The binder covers a surface of loops, strands and helix on a DUF4189 domain-containing protein from Lysobacter enzymogenes, where exposed aromatic side chains lie among charged ones. It is a helical minibinder of 91 residues. All structures and binding effects described here come from prediction, with no laboratory measurement behind them.

Target sequence: MQRGNGWQGCAERPEAATVYYDRWGAIATDESNGAFGAAEWFARKDNAERKALKECRKNRGIDCAIKFTYTNECVSVITGARMNYFQSSVSDQAAISHGLRRCQEDDSDCKVFYVGCSLPRKGI

Starting binder: NDSPENQALIRESEAAIARFRASKATVAAMSTEEKLAMIEKLHKDIEKQAALLKEASFTASPEQKSAMYELLFQLGDVYSEYSDEYQRLKQ

Modelled complex:
Amino acid sequence: MQRGNGWQGCAERPEAATVYYDRWGAIATDESNGAFGAAEWFARKDNAERKALKECRKNRGIDCAIKFTYTNECVSVITGARMNYFQSSVSDQAAISHGLRRCQEDDSDCKVFYVGCSLPRKGI
Amino acid sequence: NDSPENQALIRESEAAIARFRASKATVAAMSTEEKLAMIEKLHKDIEKQAALLKEASFTASPEQKSAMYELLFQLGDVYSEYSDEYQRLKQ
Repeated sequence: MQRGNGWQGCAERPEAATVYYDRWGAIATDESNGAFGAAEWFARKDNAERKALKECRKNRGIDCAIKFTYTNECVSVITGARMNYFQSSVSDQAAISHGLRRCQEDDSDCKVFYVGCSLPRKGI
Repeated sequence: NDSPENQALIRESEAAIARFRASKATVAAMSTEEKLAMIEKLHKDIEKQAALLKEASFTASPEQKSAMYELLFQLGDVYSEYSDEYQRLKQ
């Protein structure tokens, strides 16, 4: 009943909707040569993906593809001796620490390769 | 920590965002080819500013980190607005 009601005042947005402003990030890679591109803080998914692909190509990627698209979170990429570890979390520090822990439990030579955030507000 | 260096970066970034937004009028007066080239330059400059904020944010105090994230949010908006214009012009 309240939503879509025409009784909302003209001066304010309907239902006083506090819209969570989604923020998108994306990671693109060329697996054949290791090229990497990323985008963060984009209002729209399509722009984030386009930016990540553009960066991957600028970094000498030939066959770039979207590896991972994320929203409203932080993501780390940890490289180990055997594989890469992707970890999401509510903060950059948590994404790093959780990703490193996963790597250290099952792998060696763990290093932070990437961390990025695309949070819906001022990084609550 | 509320470092003076981080505060200077925050003020620099606020000024840069204002200039990026003001550039819309300059871009609007250009030919299509000039618009595309200028947007590419603006994207590069926005990317540079965002990279500085991101790097500083890892060690910033909670208050300065929050301010930096707000600026990164705004840089993302401006970047996207120029991307929309770029795509429109390429059609």

The binder meets the target with its second and third helices. Every mutation is in the binder, and each mutant is built on and compared with the current lead, the best design so far, which is initially the starting binder.

## Mutant 1: L72E

L72E is predicted to be severely damaging. L72, on helix 3, rests against the target's W41, and with glutamate there the model cannot place the binder reliably. A carboxylate is costly to strip of water, so it is probably a poor partner for the indole ring.

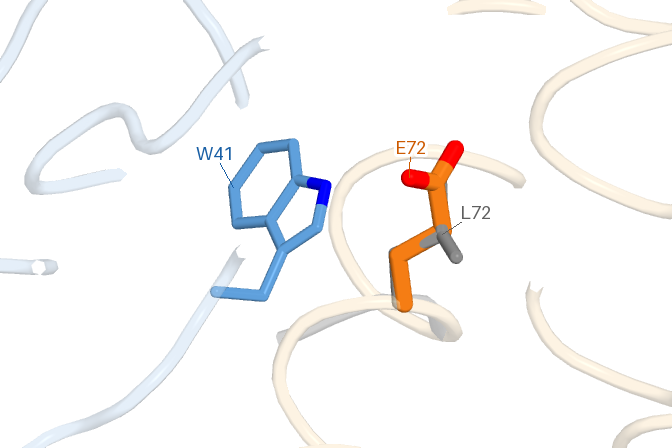
L72E beside target W41, overlaid on the earlier pose, with the old side chain gray, the new one orange and target residues blue. Dashes in these pictures mark polar contacts in a single prediction; only those that persist from model to model count as bonds in the text.

## Mutant 2: K54L

With K54L, predicted binding is sharply reduced. This helix 2 lysine lies along target E40, forms a salt bridge with it and donates a hydrogen bond to the backbone of target V115. Leucine can make neither polar interaction, which may explain why no dependable complex emerges.

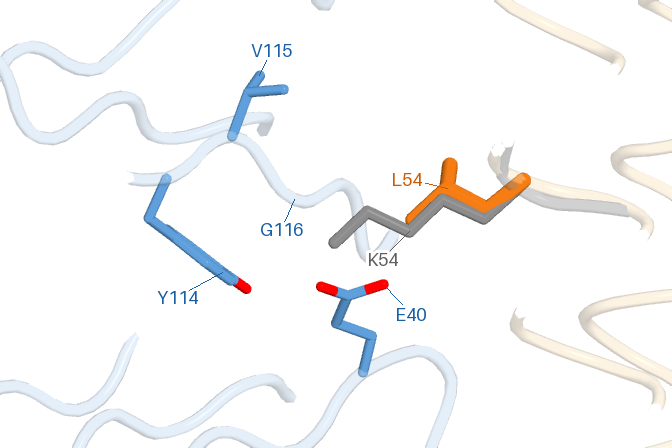
K54L overlaid on the earlier pose, near target E40 and V115.

## Mutant 3: E47D, S66A, Y69F, L72I

Together, E47D, S66A, Y69F and L72I make a much poorer predicted binder. The binding orientation changes. F69 leaves target W41 and L119 for Y20, N72 and P120, while I72 trades W41 for V90. A66 now touches target Y20, and D47 gives up target K51 for a hydrogen bond to S89. Each substitution is chemically mild, and none can be blamed individually.

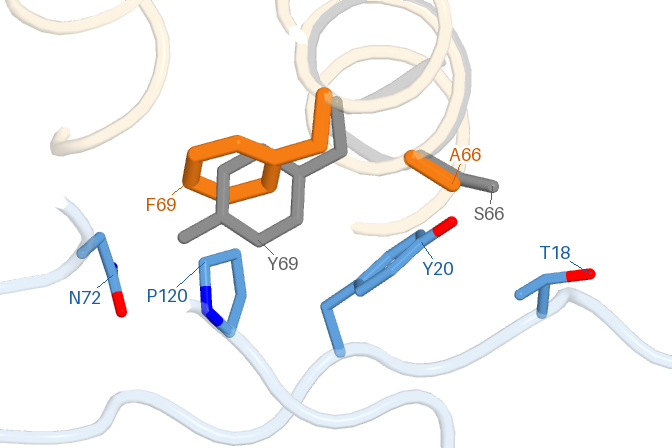
Y69F and S66A near target Y20, N72 and P120, with the old binder overlaid on the new pose.

## Mutant 4: E70Q

The predicted effect of E70Q is strongly negative. E70, on helix 3, has no persistent partner in the starting complex, yet its amide counterpart leaves the binder without a reliable placement. The contacts do not explain this result.

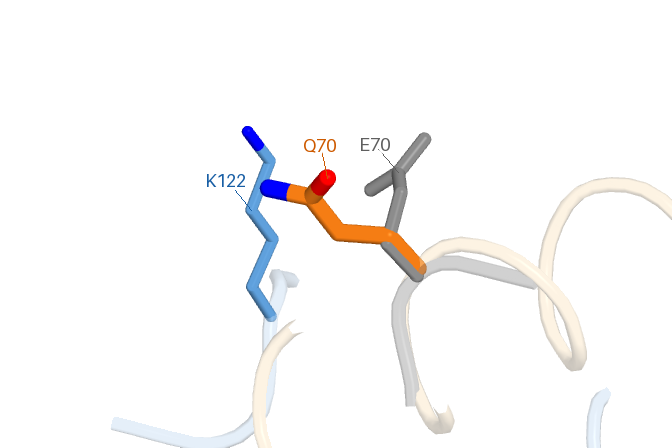
E70Q overlaid on the earlier pose, near target K122.

## Mutant 5: L36K, E70D, F73M, D77N

The combination of L36K, E70D, F73M and D77N is far less likely to bind, by the model. No convincing complex forms. L36 and E70 had no regular target contact, but F73 lay against target Y21, R23 and W41, and D77 paired with R23. Neutralizing D77 removes that salt bridge, one possible cause among these changes.

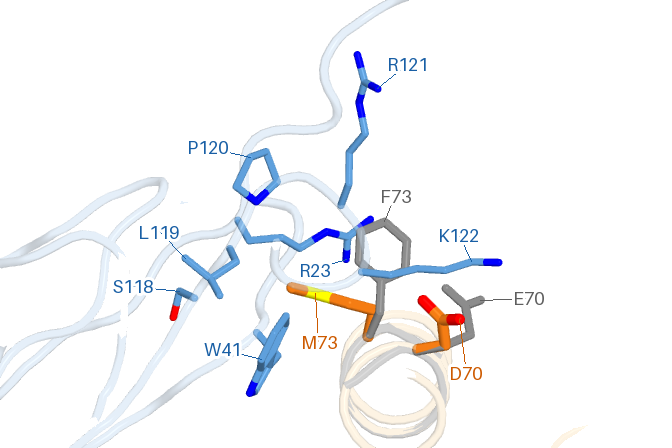
F73M and E70D overlaid on the earlier pose, near target R23, W41 and R121.

## Mutant 6: K54Y

K54Y gives a far poorer predicted binder. Again the model finds no trustworthy arrangement. Tyrosine can donate a hydrogen bond, but it has no positive charge for target E40, and its rigid ring may not reach the V115 backbone as lysine does.

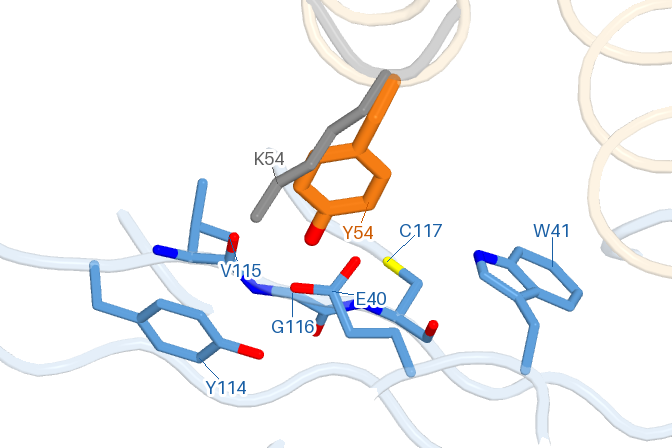
K54Y overlaid on the earlier pose, near target E40 and V115.

## Mutant 7: Y69K

Predicted binding is greatly reduced by Y69K. The helix 3 tyrosine sits against target W41 and L119, whereas the lysine mutant has no well-defined position on the target. A thin, charged chain probably cannot replace a broad ring on this nonpolar patch.

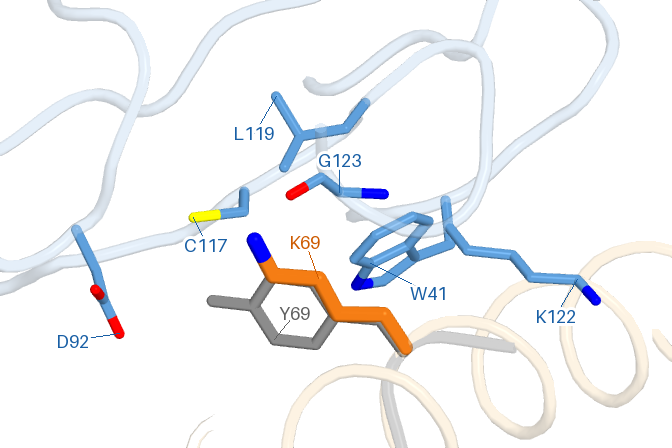
Y69K overlaid on the earlier pose, near target W41, D92 and L119.

## Mutant 8: F58M

F58M is predicted to be tolerated, and the current lead stays. F58, on helix 2, touches target D92 and V115, while methionine keeps only V115. A flexible hydrophobic side chain seems sufficient here.

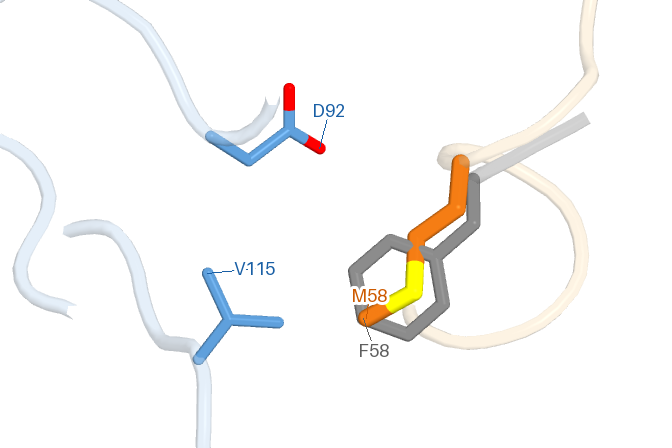
F58M with target D92 and V115.

## Mutant 9: H43Y, Y69F, L72Y, F73A

With H43Y, Y69F, L72Y and F73A, predicted binding is essentially unchanged, so the current lead is kept. The binder nevertheless docks differently. F69 meets target Y20, N72 and P120, and Y72 lies against target E73 and V90 while hydrogen bonding to the S89 backbone. Neither Y43 nor A73 holds a contact. The new interactions may offset those lost at W41, but they say little about what the original orientation tolerates.

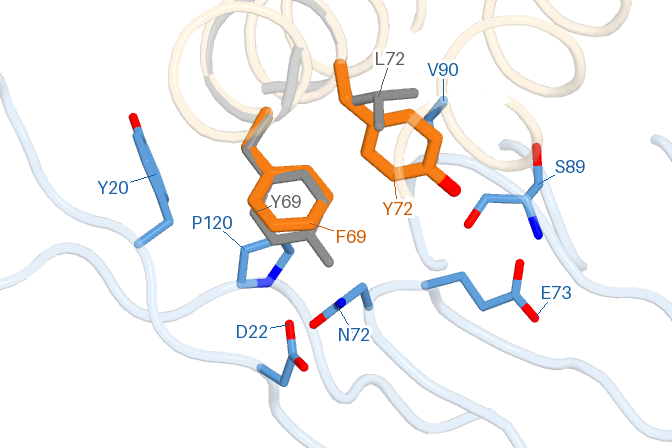
Y69F and L72Y near target Y20, S89 and V90, with the old binder overlaid on the new pose.

## Mutant 10: S66A, E70D, L72M, D77E

The set S66A, E70D, L72M and D77E is predicted to be highly damaging. The binder shifts, with A66 against target Y20, D70 just grazing it, and M72 on V90 instead of W41. Position 77 keeps its charge but loses its salt bridge to target R23. Which mutation drives the shift is unresolved.

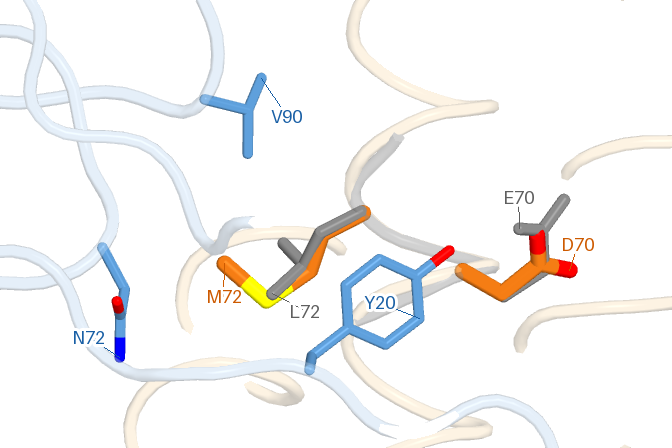
E70D and L72M near target Y20 and V90, with the old binder overlaid on the new pose.

## Mutant 11: F73L

F73L improves predicted binding and becomes the current lead. Phenylalanine on helix 3 touched target Y21, R23 and W41, and leucine settles against R23 and R121. Arginine offers a nonpolar stem as well as a charged tip, and a smaller side chain may fit better between these two.

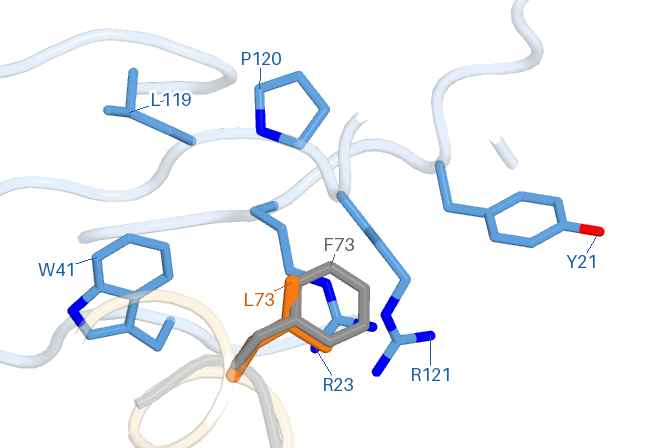
F73L among target Y21, R23, W41 and R121.

## Mutant 12: Y69V, L72T, D77E, D84Q

Combining Y69V, L72T, D77E and D84Q has a negative predicted effect. In the current lead, Y69 and L72 cover target W41, Y69 also hydrogen bonds to D92, and D77 and D84 pair with target R23 and R44. The mutant binds in another orientation, with V69 on target Y20 and P120 and T72 brushing V90. Both salt bridges disappear, so packing and charge effects cannot be separated.

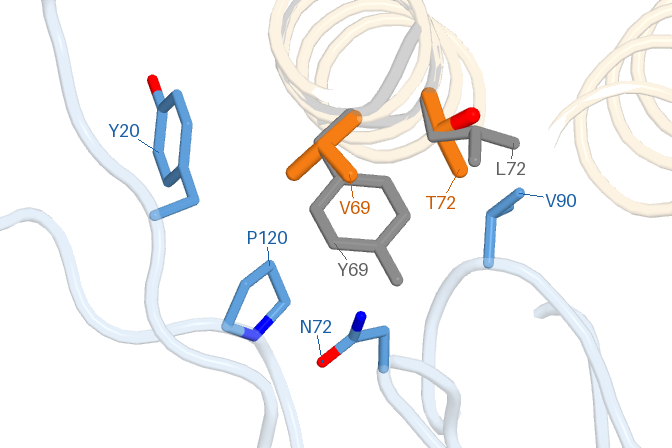
Y69V and L72T near target Y20, V90 and P120, with the old binder overlaid on the new pose.

## Mutant 13: S80E

S80E is predicted to be advantageous and joins F73L in the current lead. Serine on helix 3 offered a hydrogen bond to target N47. Glutamate keeps that bond, lies against F42, A43 and N47, and adds hydrogen bonds to the backbone of A43 and R44. Its extra reach probably lets the carboxylate accept bonds from the loop's amide groups.

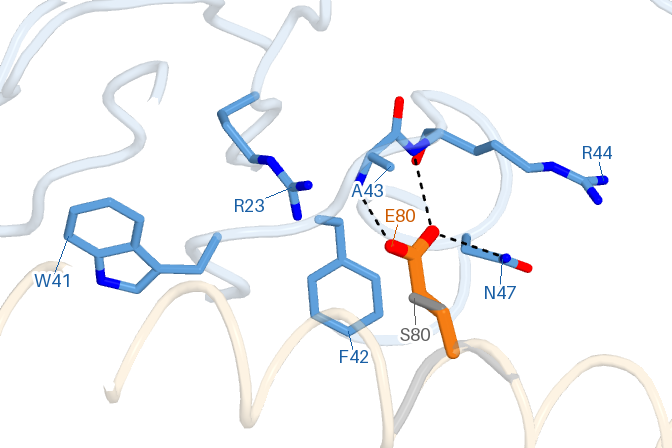
S80E with target F42, A43, R44 and N47.

## Mutant 14: K54F, F58A, L72I, D77E

A mutant carrying K54F, F58A, L72I and D77E is much less likely to bind, by the model. Its placement is unreliable. The altered positions had engaged target E40, V115, W41 and R23. Losing the lysine could suffice, given K54L and K54Y, although this mutant does not isolate it.

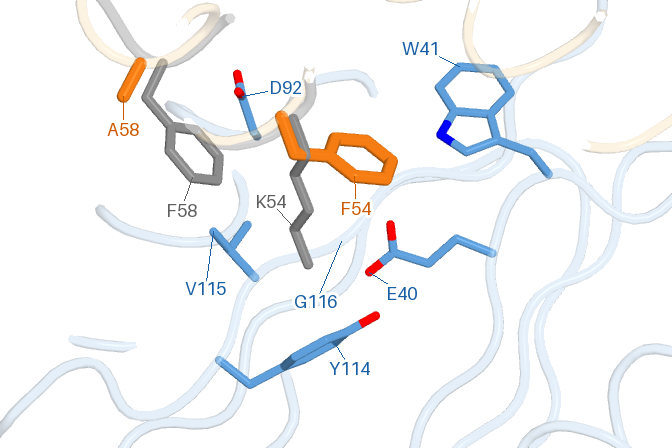
K54F and F58A overlaid on the earlier pose, near target E40, D92 and V115.

## Mutant 15: Y79F

Y79F leaves predicted binding about the same and is not carried forward. Either ring, projecting from helix 3, lies against target F42 and K51. The hydroxyl therefore appears dispensable.

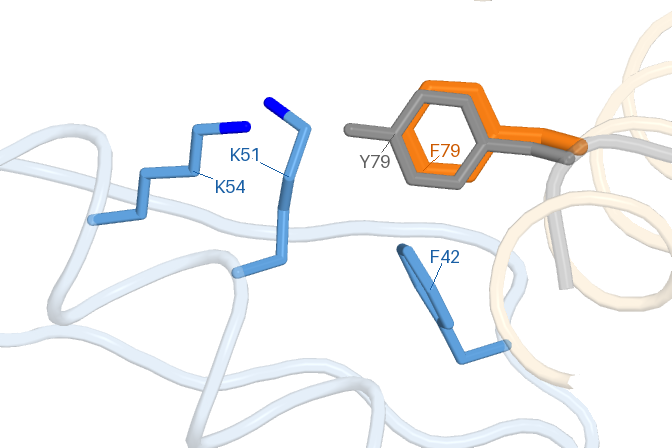
Y79F with target F42 and K51.

## Mutant 16: Y69R

Y69R is a poorer predicted binder. Arginine still touches target W41 and replaces the hydrogen bond to D92 with a salt bridge, but it loses L119. As with Y69K, positive charge seems not to compensate for the missing ring.

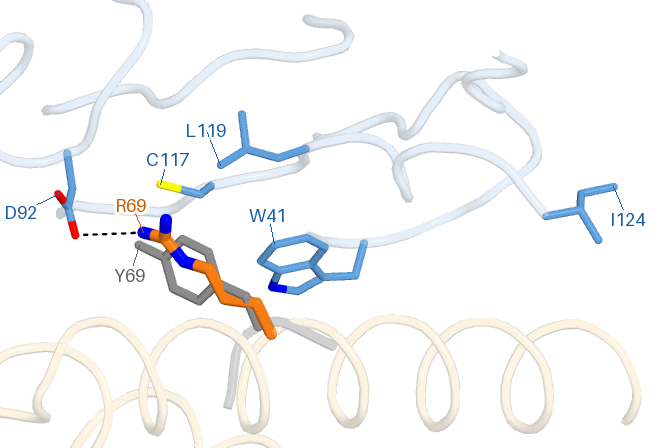
Y69R with target W41, D92 and L119.

## Mutant 17: E70R

For E70R, the predicted effect is heavily negative. In the current lead, E70 forms a salt bridge with target R121, and the mutant yields no credible complex. Repulsion between the arginines is a possible contributor, though these contacts cannot establish the cause.

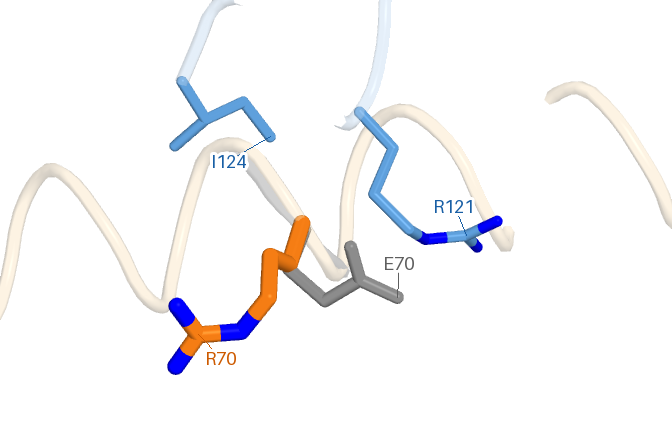
E70R overlaid on the earlier pose, near target R121.

## Mutant 18: S66E, L72M, L73A, G76M

With S66E, L72M, L73A and G76M, predicted binding is improved, and all four enter the current lead. Position 66, previously unengaged, gains a salt bridge to target R121. M72 stays on W41, and M76 covers W41 and F42 where glycine hardly made contact. A73 lets go of W41 but remains against R23 and R121, with a hydrogen bond from its backbone to R23. Elsewhere, binder D84 loses a hydrogen bond to target N47.

Shrinking position 73 while enlarging 76 may distribute bulk better along helix 3, but the credit belongs to the set.

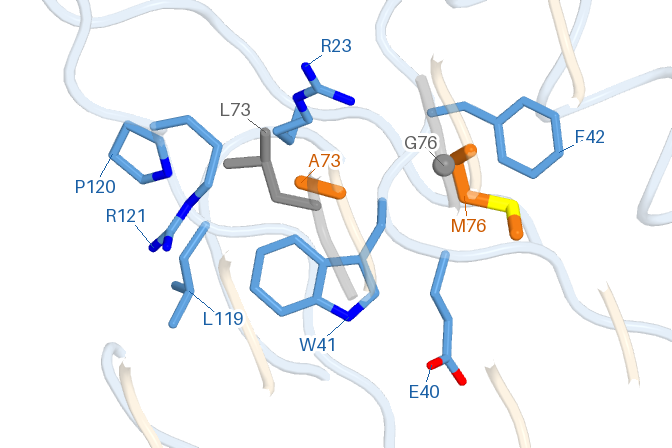
L73A and G76M among target R23, W41, F42 and R121.

## Mutant 19: E70K

E70K is predicted to be tolerated, leaving the current lead in place. The salt bridge to target R121 gives way to a glancing contact. E66, absent when E70Q and E70R were tried, may now satisfy R121, so the need for an acid at 70 could depend on its neighbors.

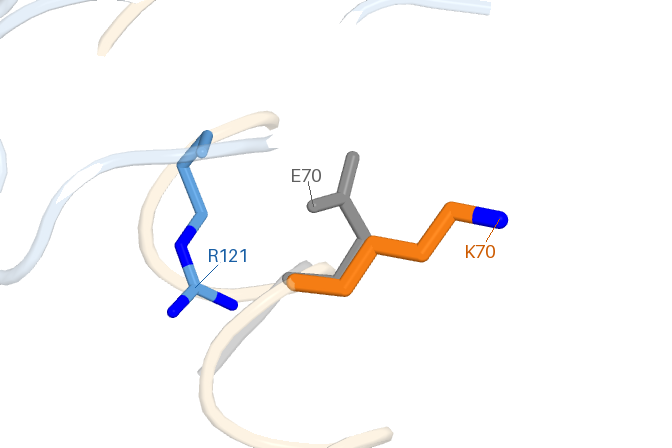
E70K beside target R121.

## What the target asks of a binder

The best design overall is mutant 18, a far better predicted binder than the start, with a confidently modelled interface. It carries S66E, L72M, F73A, G76M and S80E.

Final binder: NDSPENQALIRESEAAIARFRASKATVAAMSTEEKLAMIEKLHKDIEKQAALLKEASFTASPEQKEAMYELMAQLMDVYEEYSDEYQRLKQ

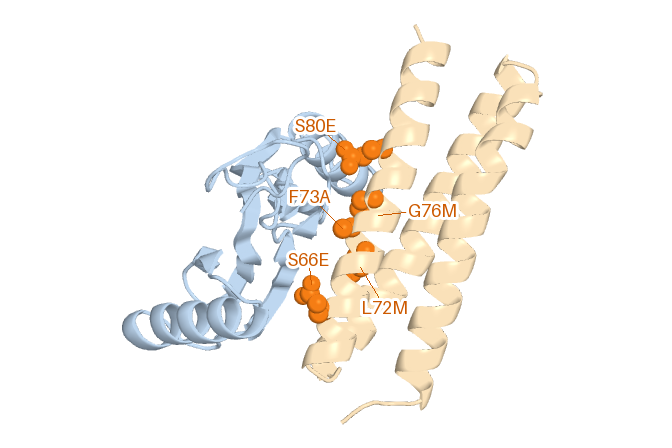
The final complex, with the target pale blue, the binder pale orange and side chains that differ from the start as orange spheres.

The predictions favor nonpolar cover for target W41 and F42, supplied by tyrosine at binder position 69, methionines at 72 and 76, and an aromatic ring at 79. Position 73 does well with something smaller than phenylalanine against target R23 and R121, and 58 accepts phenylalanine or methionine against V115.

Around this patch, they favor binder K54 for target E40 and the V115 backbone, and binder E80 for the A43 and R44 backbone and N47. The best design also pairs binder E66 and E70 with R121, D77 with R23, D84 with R44, K65 with D92 and E47 with K51, although most of these pairs are not tested individually.

The predictions argue against replacing K54, putting positive charge at 69 or placing glutamate at 72. Position 70 calls for caution, especially without E66, as do combined changes at 69 and 72, which repeatedly move the modelled binder away from its original hold on W41.